Q: The target is a bacterial globin: MVDLTEEQVYARVGEEGFARLVRAFYAQVPGDDILGPMYPPADLDGAEIRLRDFLVGRFGGPPRYVEQRGHPRLRMRHMPFAIDQRARDRWMVLMENALDEARLPHDVTALMREFLDGVATFMINRT
The starting antibody Fv, with heavy (HC) and light (LC) chains each numbered sequentially, is: VH: QVQLVQSGAEVKKPGASVKVSCKAFGYGFLYMYIHWVRQAPGQGLEWVGWIFQLMRATNYAQKFQGRVTMTRDTSISTAYMELSRLRSDDTAVYYCARLDDDLNAFDIWGQGTMVTVSS VL: DIQMTQSPSSVSASVGDRVTIACRASESIGNNLNWYQQRPGKAPQLLIYAASNLQSGVPSRFSGSGSGTDFTLTINSLQPEDFATYYCQQGKLDPPTFGGGTKLEIK

The two are predicted to dock like this:
């Protein structure tokens, strides 16, 4: 059996797989006491599209994020938000719930969890 | 400490291609923004493009579209720049540099790779 | 693209002198302006980021100022090792663009 690569994920789960994951994540955000205040209500739909397009491009799909937003500058774009260990950990709690809800294949979920966990830590900008 | 170490000097004929490597030592290659900047003899700095490993993304200066390809091999923490259909005005030192996302500045540079294109 | 204009293109000065180098952007870049030093035969090195912040290890005789479109690099009390070419670079928009450079010659 050939191991699943990140570049093969989009072919496996398609646009709808990523949409289910990201929608399930953002459905939790308004009610969350840590993450909710970090997102302006008017930007929640935009945030969902940006995260979806980021993941789609990372996992072998069309590179919409970079085509539309240019140089990603991920940490600089998040500088106004206080992302500490607590926020990072909550982000992963909500993301784990979303991974469970999306009902993606187990091998896909494992690849995505590992990637998302690393990115969440990379984004910490407060101690 | 992060270091960028580039491949050695190249001498090429017009019409050929060259592939320059940039090996990162230290942690965090997945999260590095690697830019390529060239400098013709006695001239200033000219941006060629960037590659960002985390997003599997590239962007090239319009001048180089269709002639440059930037790739990476994450297993050996190495970025590559390949320039095709070389001409004499491609003679330059080619640098790779990390854009530090917190500083928004090129804080680490490779030592440079001289590419000479002559008949 | 944002054009960066440096002046002067060259300057001769003596050890101990104060030198200023100007950089102008074709449109406002806020404080997204970096300065680099390039010694002959070497790669550029970051001196100043975000217009006025010294990079770690850079001597305090270097300073940067300005915002918007007009920026200045100042070197107080020049030293022999300051013989180099200096470049400004905007980081607000892709493509990042550089000034034409200022060659500083030490007598």
């Amino acid at each position: 059996m050939v191991d699943l690569t990140e570049e093969q994920v989009y072919a496996r789960v398609g646009e709808e797989g990523f949409a289910r994951l990201v929608r399930a994540f953002y459905a939790q955000v308004p009610g969350d006491d840590i993450l909710g205040p970090m997102y302006p209500p008017a930007d929640l739909d935009g945030a969902e599209i940006r995260l979806r397009d980021f993941l789609v491009g990372r996992f072998g799909g069309p590179p919409r994020y970079v085509e539309q937003r240019g140089h990603p500058r991920l940490r600089m774009r998040h500088m106004p938000f206080a992302i500490d260990q607590r926020a990072r950990d909550r982000w992963m709690v909500l993301m784990e719930n979303a991974l469970d809800e999306a009902r993606l294949p187990h091998d896909v979920t494992a690849l995505m969890r590992e990637f998302l966990d690393g990115v969440a830590t990379f984004m910490i900008n407060r101690t | 400490q992060v270091q960028l170490v580039q491949s050695g000097a190249e001498v090429k004929k017009p019409g050929a291609s060259v592939k320059v490597s940039c090996k990162a030592f230290g942690y965090g290659f997945l999260y590095m923004y690697i830019h390529w900047v060239r400098q013709a003899p006695g001239q200033g700095l000219e941006w060629v493009g960037w590659i960002f490993q985390l997003m599997r993304a590239t962007n090239y200066a319009q001048k180089f579209q269709g002639r440059v390809t930037m790739t990476r091999d994450t297993s050996i923490s190495t970025a590559y720049m390949e320039l095709s259909r070389l001409r004499s005005d491609d003679t330059a030192v080619y640098y790779c540099a990390r854009l530090d996302d917190d500083l928004n500045a090129f804080d680490i540079w490779g030592q440079g790779t001289m590419v000479t294109v002559s008949s | 693209d944002i054009q960066m204009t440096q002046s002067p293109s060259s300057v001769s000065a003596s050890v101990g002198d104060r030198v200023t180098i100007a950089c102008r952007a074709s449109e406002s870049i806020g404080n997204n302006l970096n300065w680099y030093q390039q010694r002959p035969g070497k790669a550029p090195q970051l001196l100043i980021y975000a217009a006025s912040n010294l990079q770690s290890g850079v001597p305090s005789r270097f300073s940067g100022s300005g915002s918007g479109t007009d920026f200045t690099l100042t070197i107080n009390s020049l030293q022999p090792e300051d013989f180099a070419t200096y470049y400004c670079q905007q980081g607000k928009l892709d493509p990042p663009t550089f000034g034409g450079g200022t060659k500083l010659e030490i007598k």

A: All structures and binding effects here are computed predictions, not measurements.

Q: Say we engineer HC A57->V into the binder. Gain, loss, or no real change in binding?

A: A large predicted loss. HC A57, in CDR-H2, rests against target V66, and valine yields no reliable model of the complex. The spot may be too tight for a branched side chain, so alanine stays.

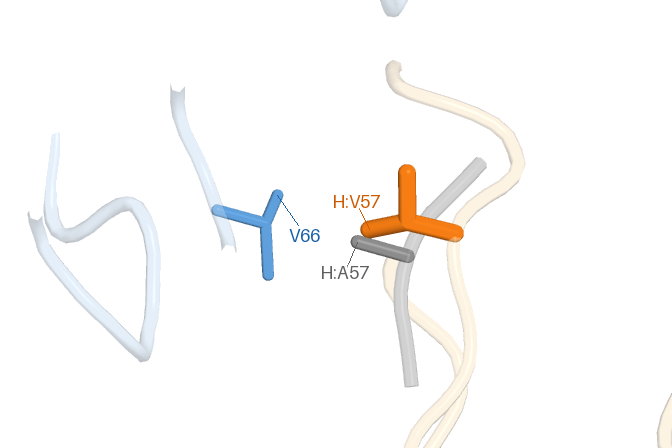
HC A57->V beside target V66, with the old side chain gray, the new one orange and the target blue. Here and below, any dashes link polar atoms that lie close in one sampled model; the text goes by what most predictions agree on, which may be fewer bonds.

Q: Which better describes a candidate with HC Y31->F and HC N104->S: stronger than the baseline, or weaker?

A: Weaker, by prediction. In CDR-H1, HC Y31 hydrogen-bonds to the target's G118 backbone and touches its F122. In CDR-H3, HC N104 hydrogen-bonds to target R73 and touches target M76. Either change could cost a hydrogen bond, but the candidate cannot be placed confidently and their effects are inseparable. Neither is kept.

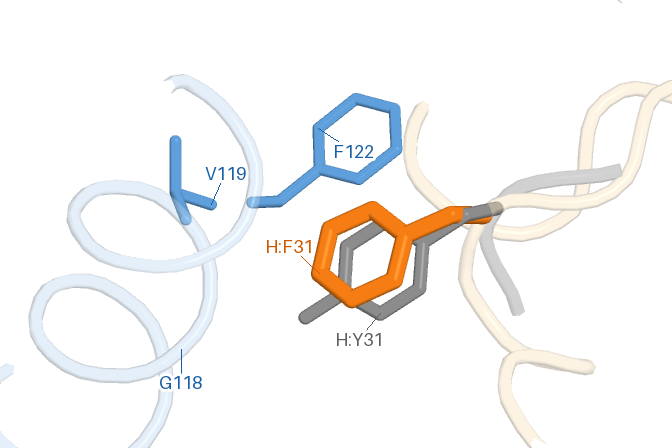
HC Y31->F with target G118, V119 and F122.

Q: Does HC R56->P strengthen or weaken the complex?

A: It is predicted to weaken it. This CDR-H2 arginine forms salt bridges with target E6 and E7 and hydrogen-bonds to the target's R58 backbone. Proline gives no dependable pose, perhaps because it removes the charge and constrains the loop. Arginine stays.

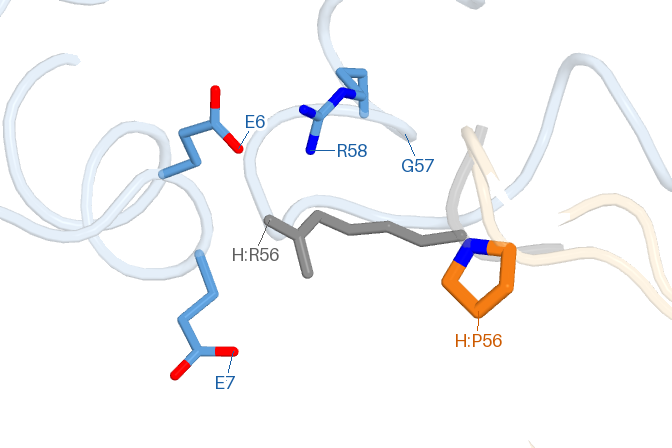
HC R56->P with target E6, E7 and R58.

Q: With HC Q53->E and HC M55->F, does the candidate bind more tightly or more loosely?

A: More tightly, as modelled, and it becomes the baseline. Both changes lie in CDR-H2. HC E53 keeps glutamine's backbone hydrogen bond to target R58 and adds a salt bridge to it. HC F55 retains methionine's contacts with target F54, Y65 and P72, and its ring also reaches target V66 and L74. Charge pairing, fuller hydrophobic packing or both could explain the gain.

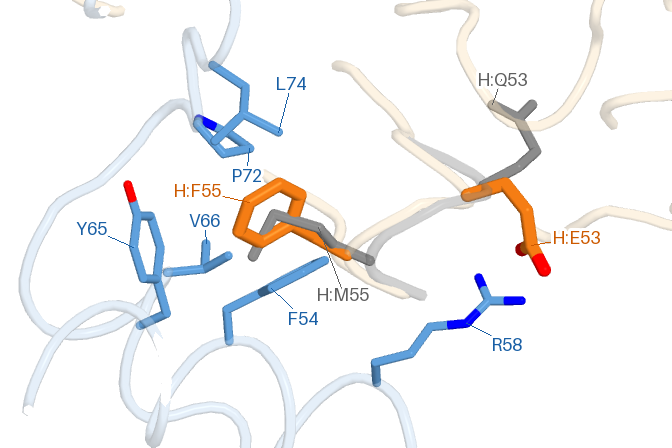
HC Q53->E and HC M55->F with target F54, R58, Y65, V66, P72 and L74.

Q: Say we introduce HC L54->D. Gain, loss, or no real change?

A: A large computed loss, so leucine stays. In the baseline, this CDR-H2 residue nestles against target F54 and F115. Aspartate leaves no trustworthy pose, plausibly because burying a charge between those rings is costly.

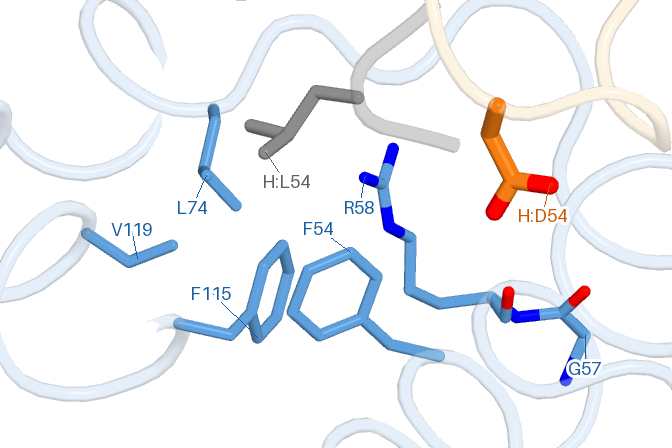
HC L54->D laid onto the baseline pose, with target F54, R58, L74, F115 and V119.

Q: Is the HC D102->I candidate a stronger binder than the baseline, or a weaker one?

A: Neither; its predicted binding is about equal. This CDR-H3 position trades a salt bridge with target R75 for packing against the same residue, which may compensate. The baseline keeps aspartate.

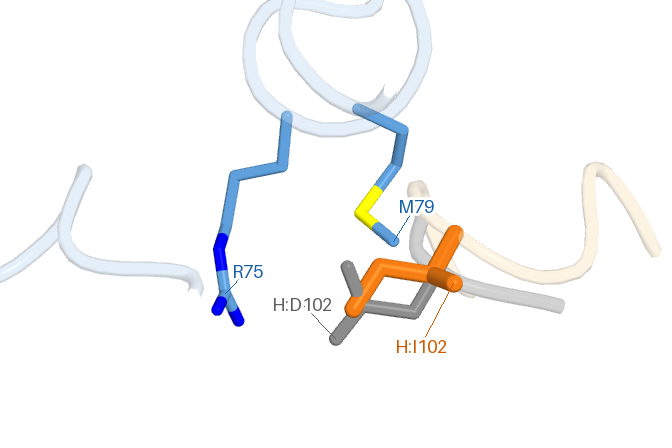
HC D102->I with target R75 and M79.

Q: Does HC H35->L strengthen or weaken the complex?

A: It does neither in the prediction. The CDR-H1 histidine hydrogen-bonds to target H71, whereas leucine makes no lasting contact. The pose shifts: HC Y33 loses contacts along the target's 71–74 stretch, while HC Y27 reaches target F122 and HC L54 and F55 reach target M79. These effects may cancel, and histidine stays.

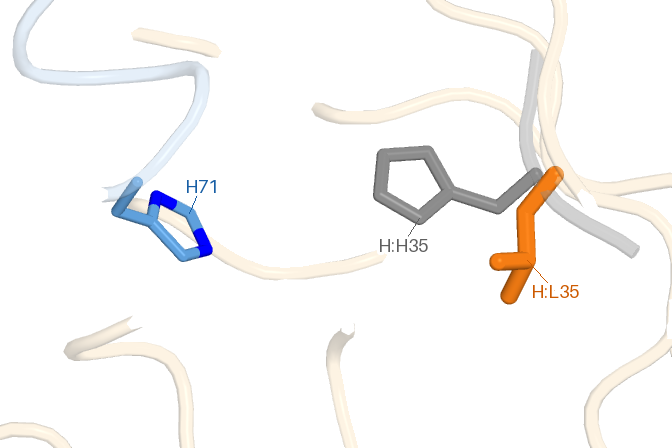
HC H35->L with target H71.

Q: Does the candidate with HC F55->L and HC R56->K bind more tightly or more loosely?

A: It is expected to bind about as well. HC L55 gives up target V66 and L74, though HC F52 picks up the latter. HC K56 pairs with target E6 and E7, where the baseline arginine pairs only with E6, but loses the hydrogen bond to the target's R58 backbone. HC E53's salt bridge also goes. The trades may balance, and neither change is carried forward.

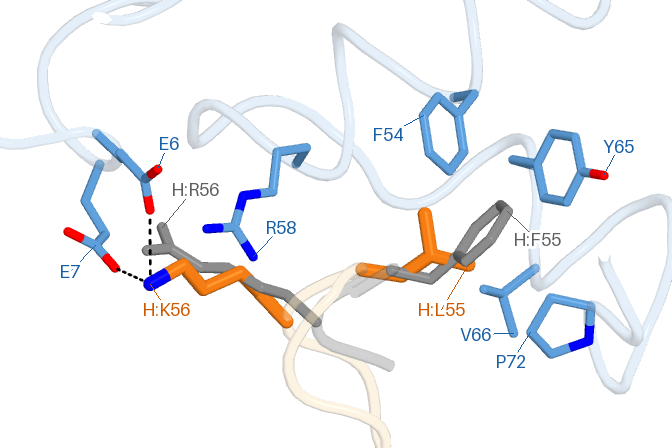
HC F55->L and HC R56->K with target E6, E7, F54, R58, Y65, V66 and P72.

Q: Say we make HC Y33->D. Gain, loss, or no real change?

A: A predicted gain, giving a new baseline. The CDR-H1 tyrosine lies against target H71 and P72 and hydrogen-bonds to the target's P72 and L74 backbone. Aspartate touches only target H71 and hydrogen-bonds to it, while HC H35 loses its own bond there. A carboxylate may suit that histidine better, though with other contacts also lost, the explanation is incomplete.

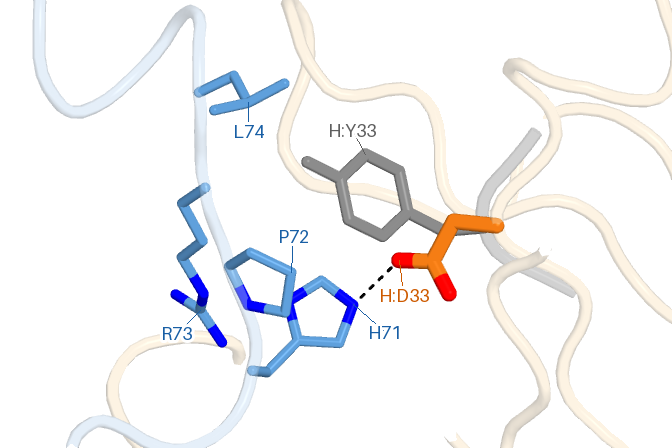
HC Y33->D with target H71, P72, R73 and L74.

Q: Which better describes LC L93->P: a stronger binder or a weaker one?

A: Neither; computed binding is about the same. This CDR-L3 leucine only grazes target R73, and proline makes no persistent contact, so little seems to be at stake. Leucine stays.

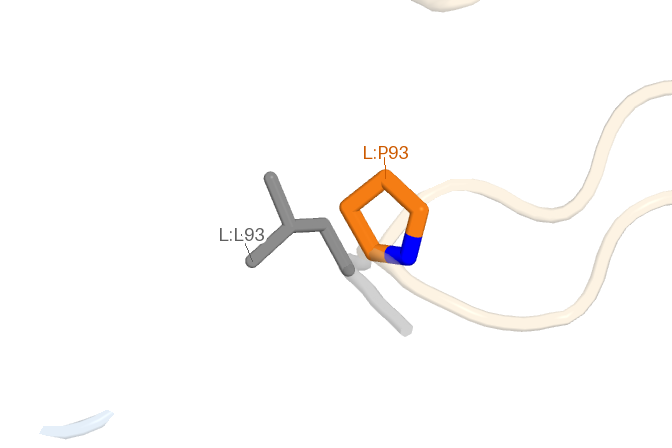
LC L93->P, with no target residue close enough to draw.

Q: Does LC P96->F strengthen or weaken the complex?

A: It strengthens the modelled complex and joins the baseline. Proline at this CDR-L3 position has no stable hold on the target, while phenylalanine reaches target H71 and R73. An aromatic face suits both histidine and arginine, which probably helps. Elsewhere, HC Y31 and HC D101 gain hydrogen bonds to the target backbone at V119 and L74, respectively.

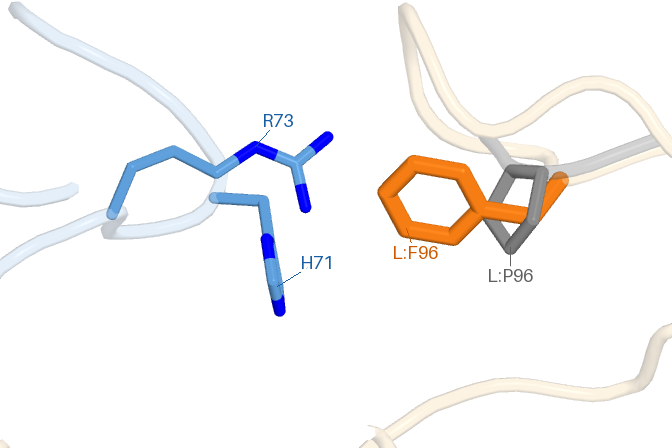
LC P96->F with target H71 and R73.

Q: Does HC L54->I make binding tighter or looser?

A: Much looser, by prediction, so leucine stays. Isoleucine preserves the contacts with target F54, F115 and R58 and even adds target F122, although HC Y31 loses its bond to target V119. The contacts hardly explain so large a drop. Branching next to the backbone may fit poorly here.

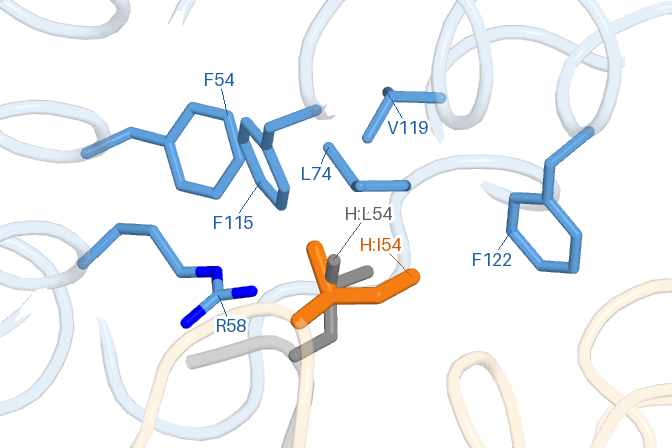
HC L54->I with target F54, R58, F115, V119 and F122.

Q: Say we combine HC F52->Y with HC L54->I. Gain, loss, or no real change?

A: A predicted loss, and neither is kept. In CDR-H2, HC Y52 adds target H71 to phenylalanine's contact with target P72, while HC I54 swaps target F115 for F122. Hydrogen bonds from HC Y31 to target V119 and HC N104 to target R73 disappear, as does framework HC R72's salt bridge with target E7. The drop is milder than with isoleucine alone, so tyrosine may partly offset it.

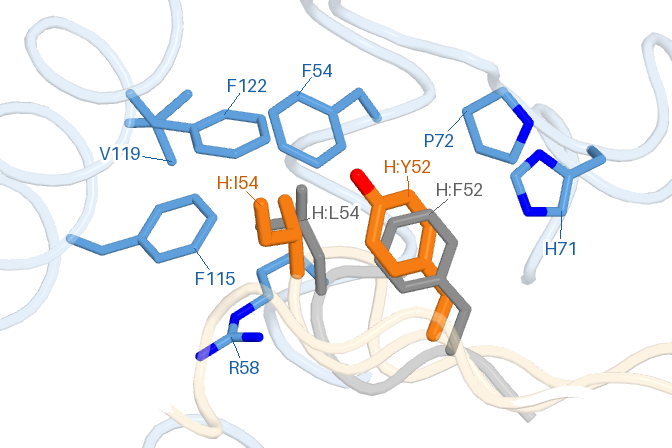
HC F52->Y and HC L54->I with target F54, H71, P72, F115 and F122.

Q: Is the HC Y31->T candidate stronger than the baseline, or weaker?

A: Far weaker, as computed, so tyrosine stays. Threonine still touches target F122 but loses the hydrogen bonds to the target's G118 and V119 backbone. Together with the earlier phenylalanine candidate, this suggests the position needs both a hydroxyl and the length to deliver it.

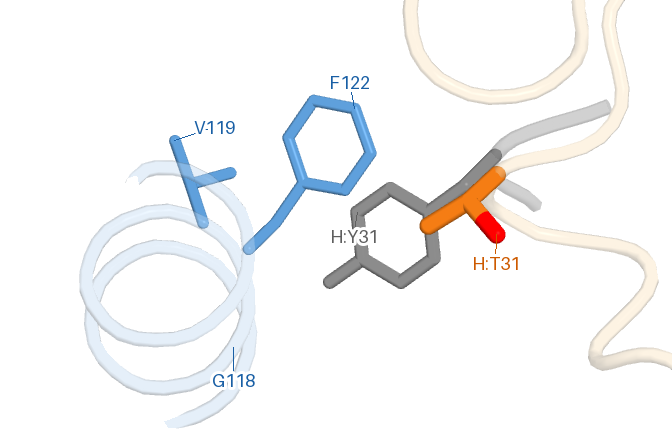
HC Y31->T with target G118, V119 and F122.

Q: Which design is best overall?

A: The one carrying HC Y33->D, HC Q53->E, HC M55->F and LC P96->F. It is predicted to bind far better than the start, with a confidently modelled interface: VH: QVQLVQSGAEVKKPGASVKVSCKAFGYGFLYMDIHWVRQAPGQGLEWVGWIFELFRATNYAQKFQGRVTMTRDTSISTAYMELSRLRSDDTAVYYCARLDDDLNAFDIWGQGTMVTVSS VL: DIQMTQSPSSVSASVGDRVTIACRASESIGNNLNWYQQRPGKAPQLLIYAASNLQSGVPSRFSGSGSGTDFTLTINSLQPEDFATYYCQQGKLDPFTFGGGTKLEIK

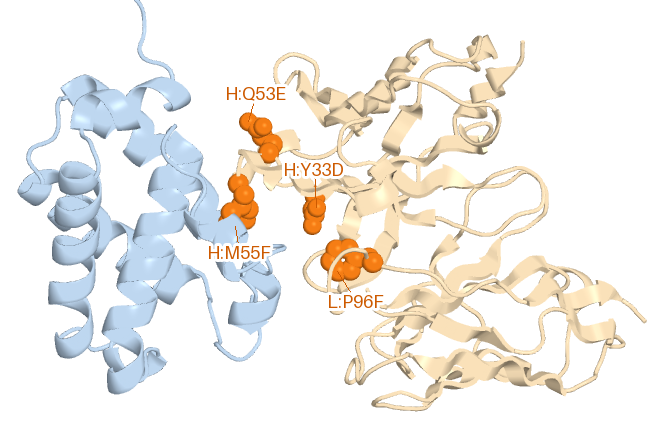
The whole final complex, with the target pale blue, the binder pale orange and side chains that differ from the start as orange spheres.

Q: What does this target want from a binder?

A: The predictions favor a CDR-H2 with a hydrophobic centre and charged flanks. That means leucine at HC 54 against target F54 and F115, and a bulky nonpolar residue at HC 55. Beside them sit an acid at HC 53 for target R58, whose benefit appears only jointly with HC F55, and a positive charge at HC 56 for target E6 and E7.

They also favor tyrosine at HC 31 to reach the target's helical backbone, plus aspartate at HC 33 and phenylalanine at LC 96 around the target's H71–R73 loop, which HC W50, D101 and N104 also contact. HC 35, HC 102 and LC 93 appear more tolerant. The predictions argue against a charge or an early branch at HC 54, proline at HC 56, extra bulk at HC 57 and a short side chain at HC 31.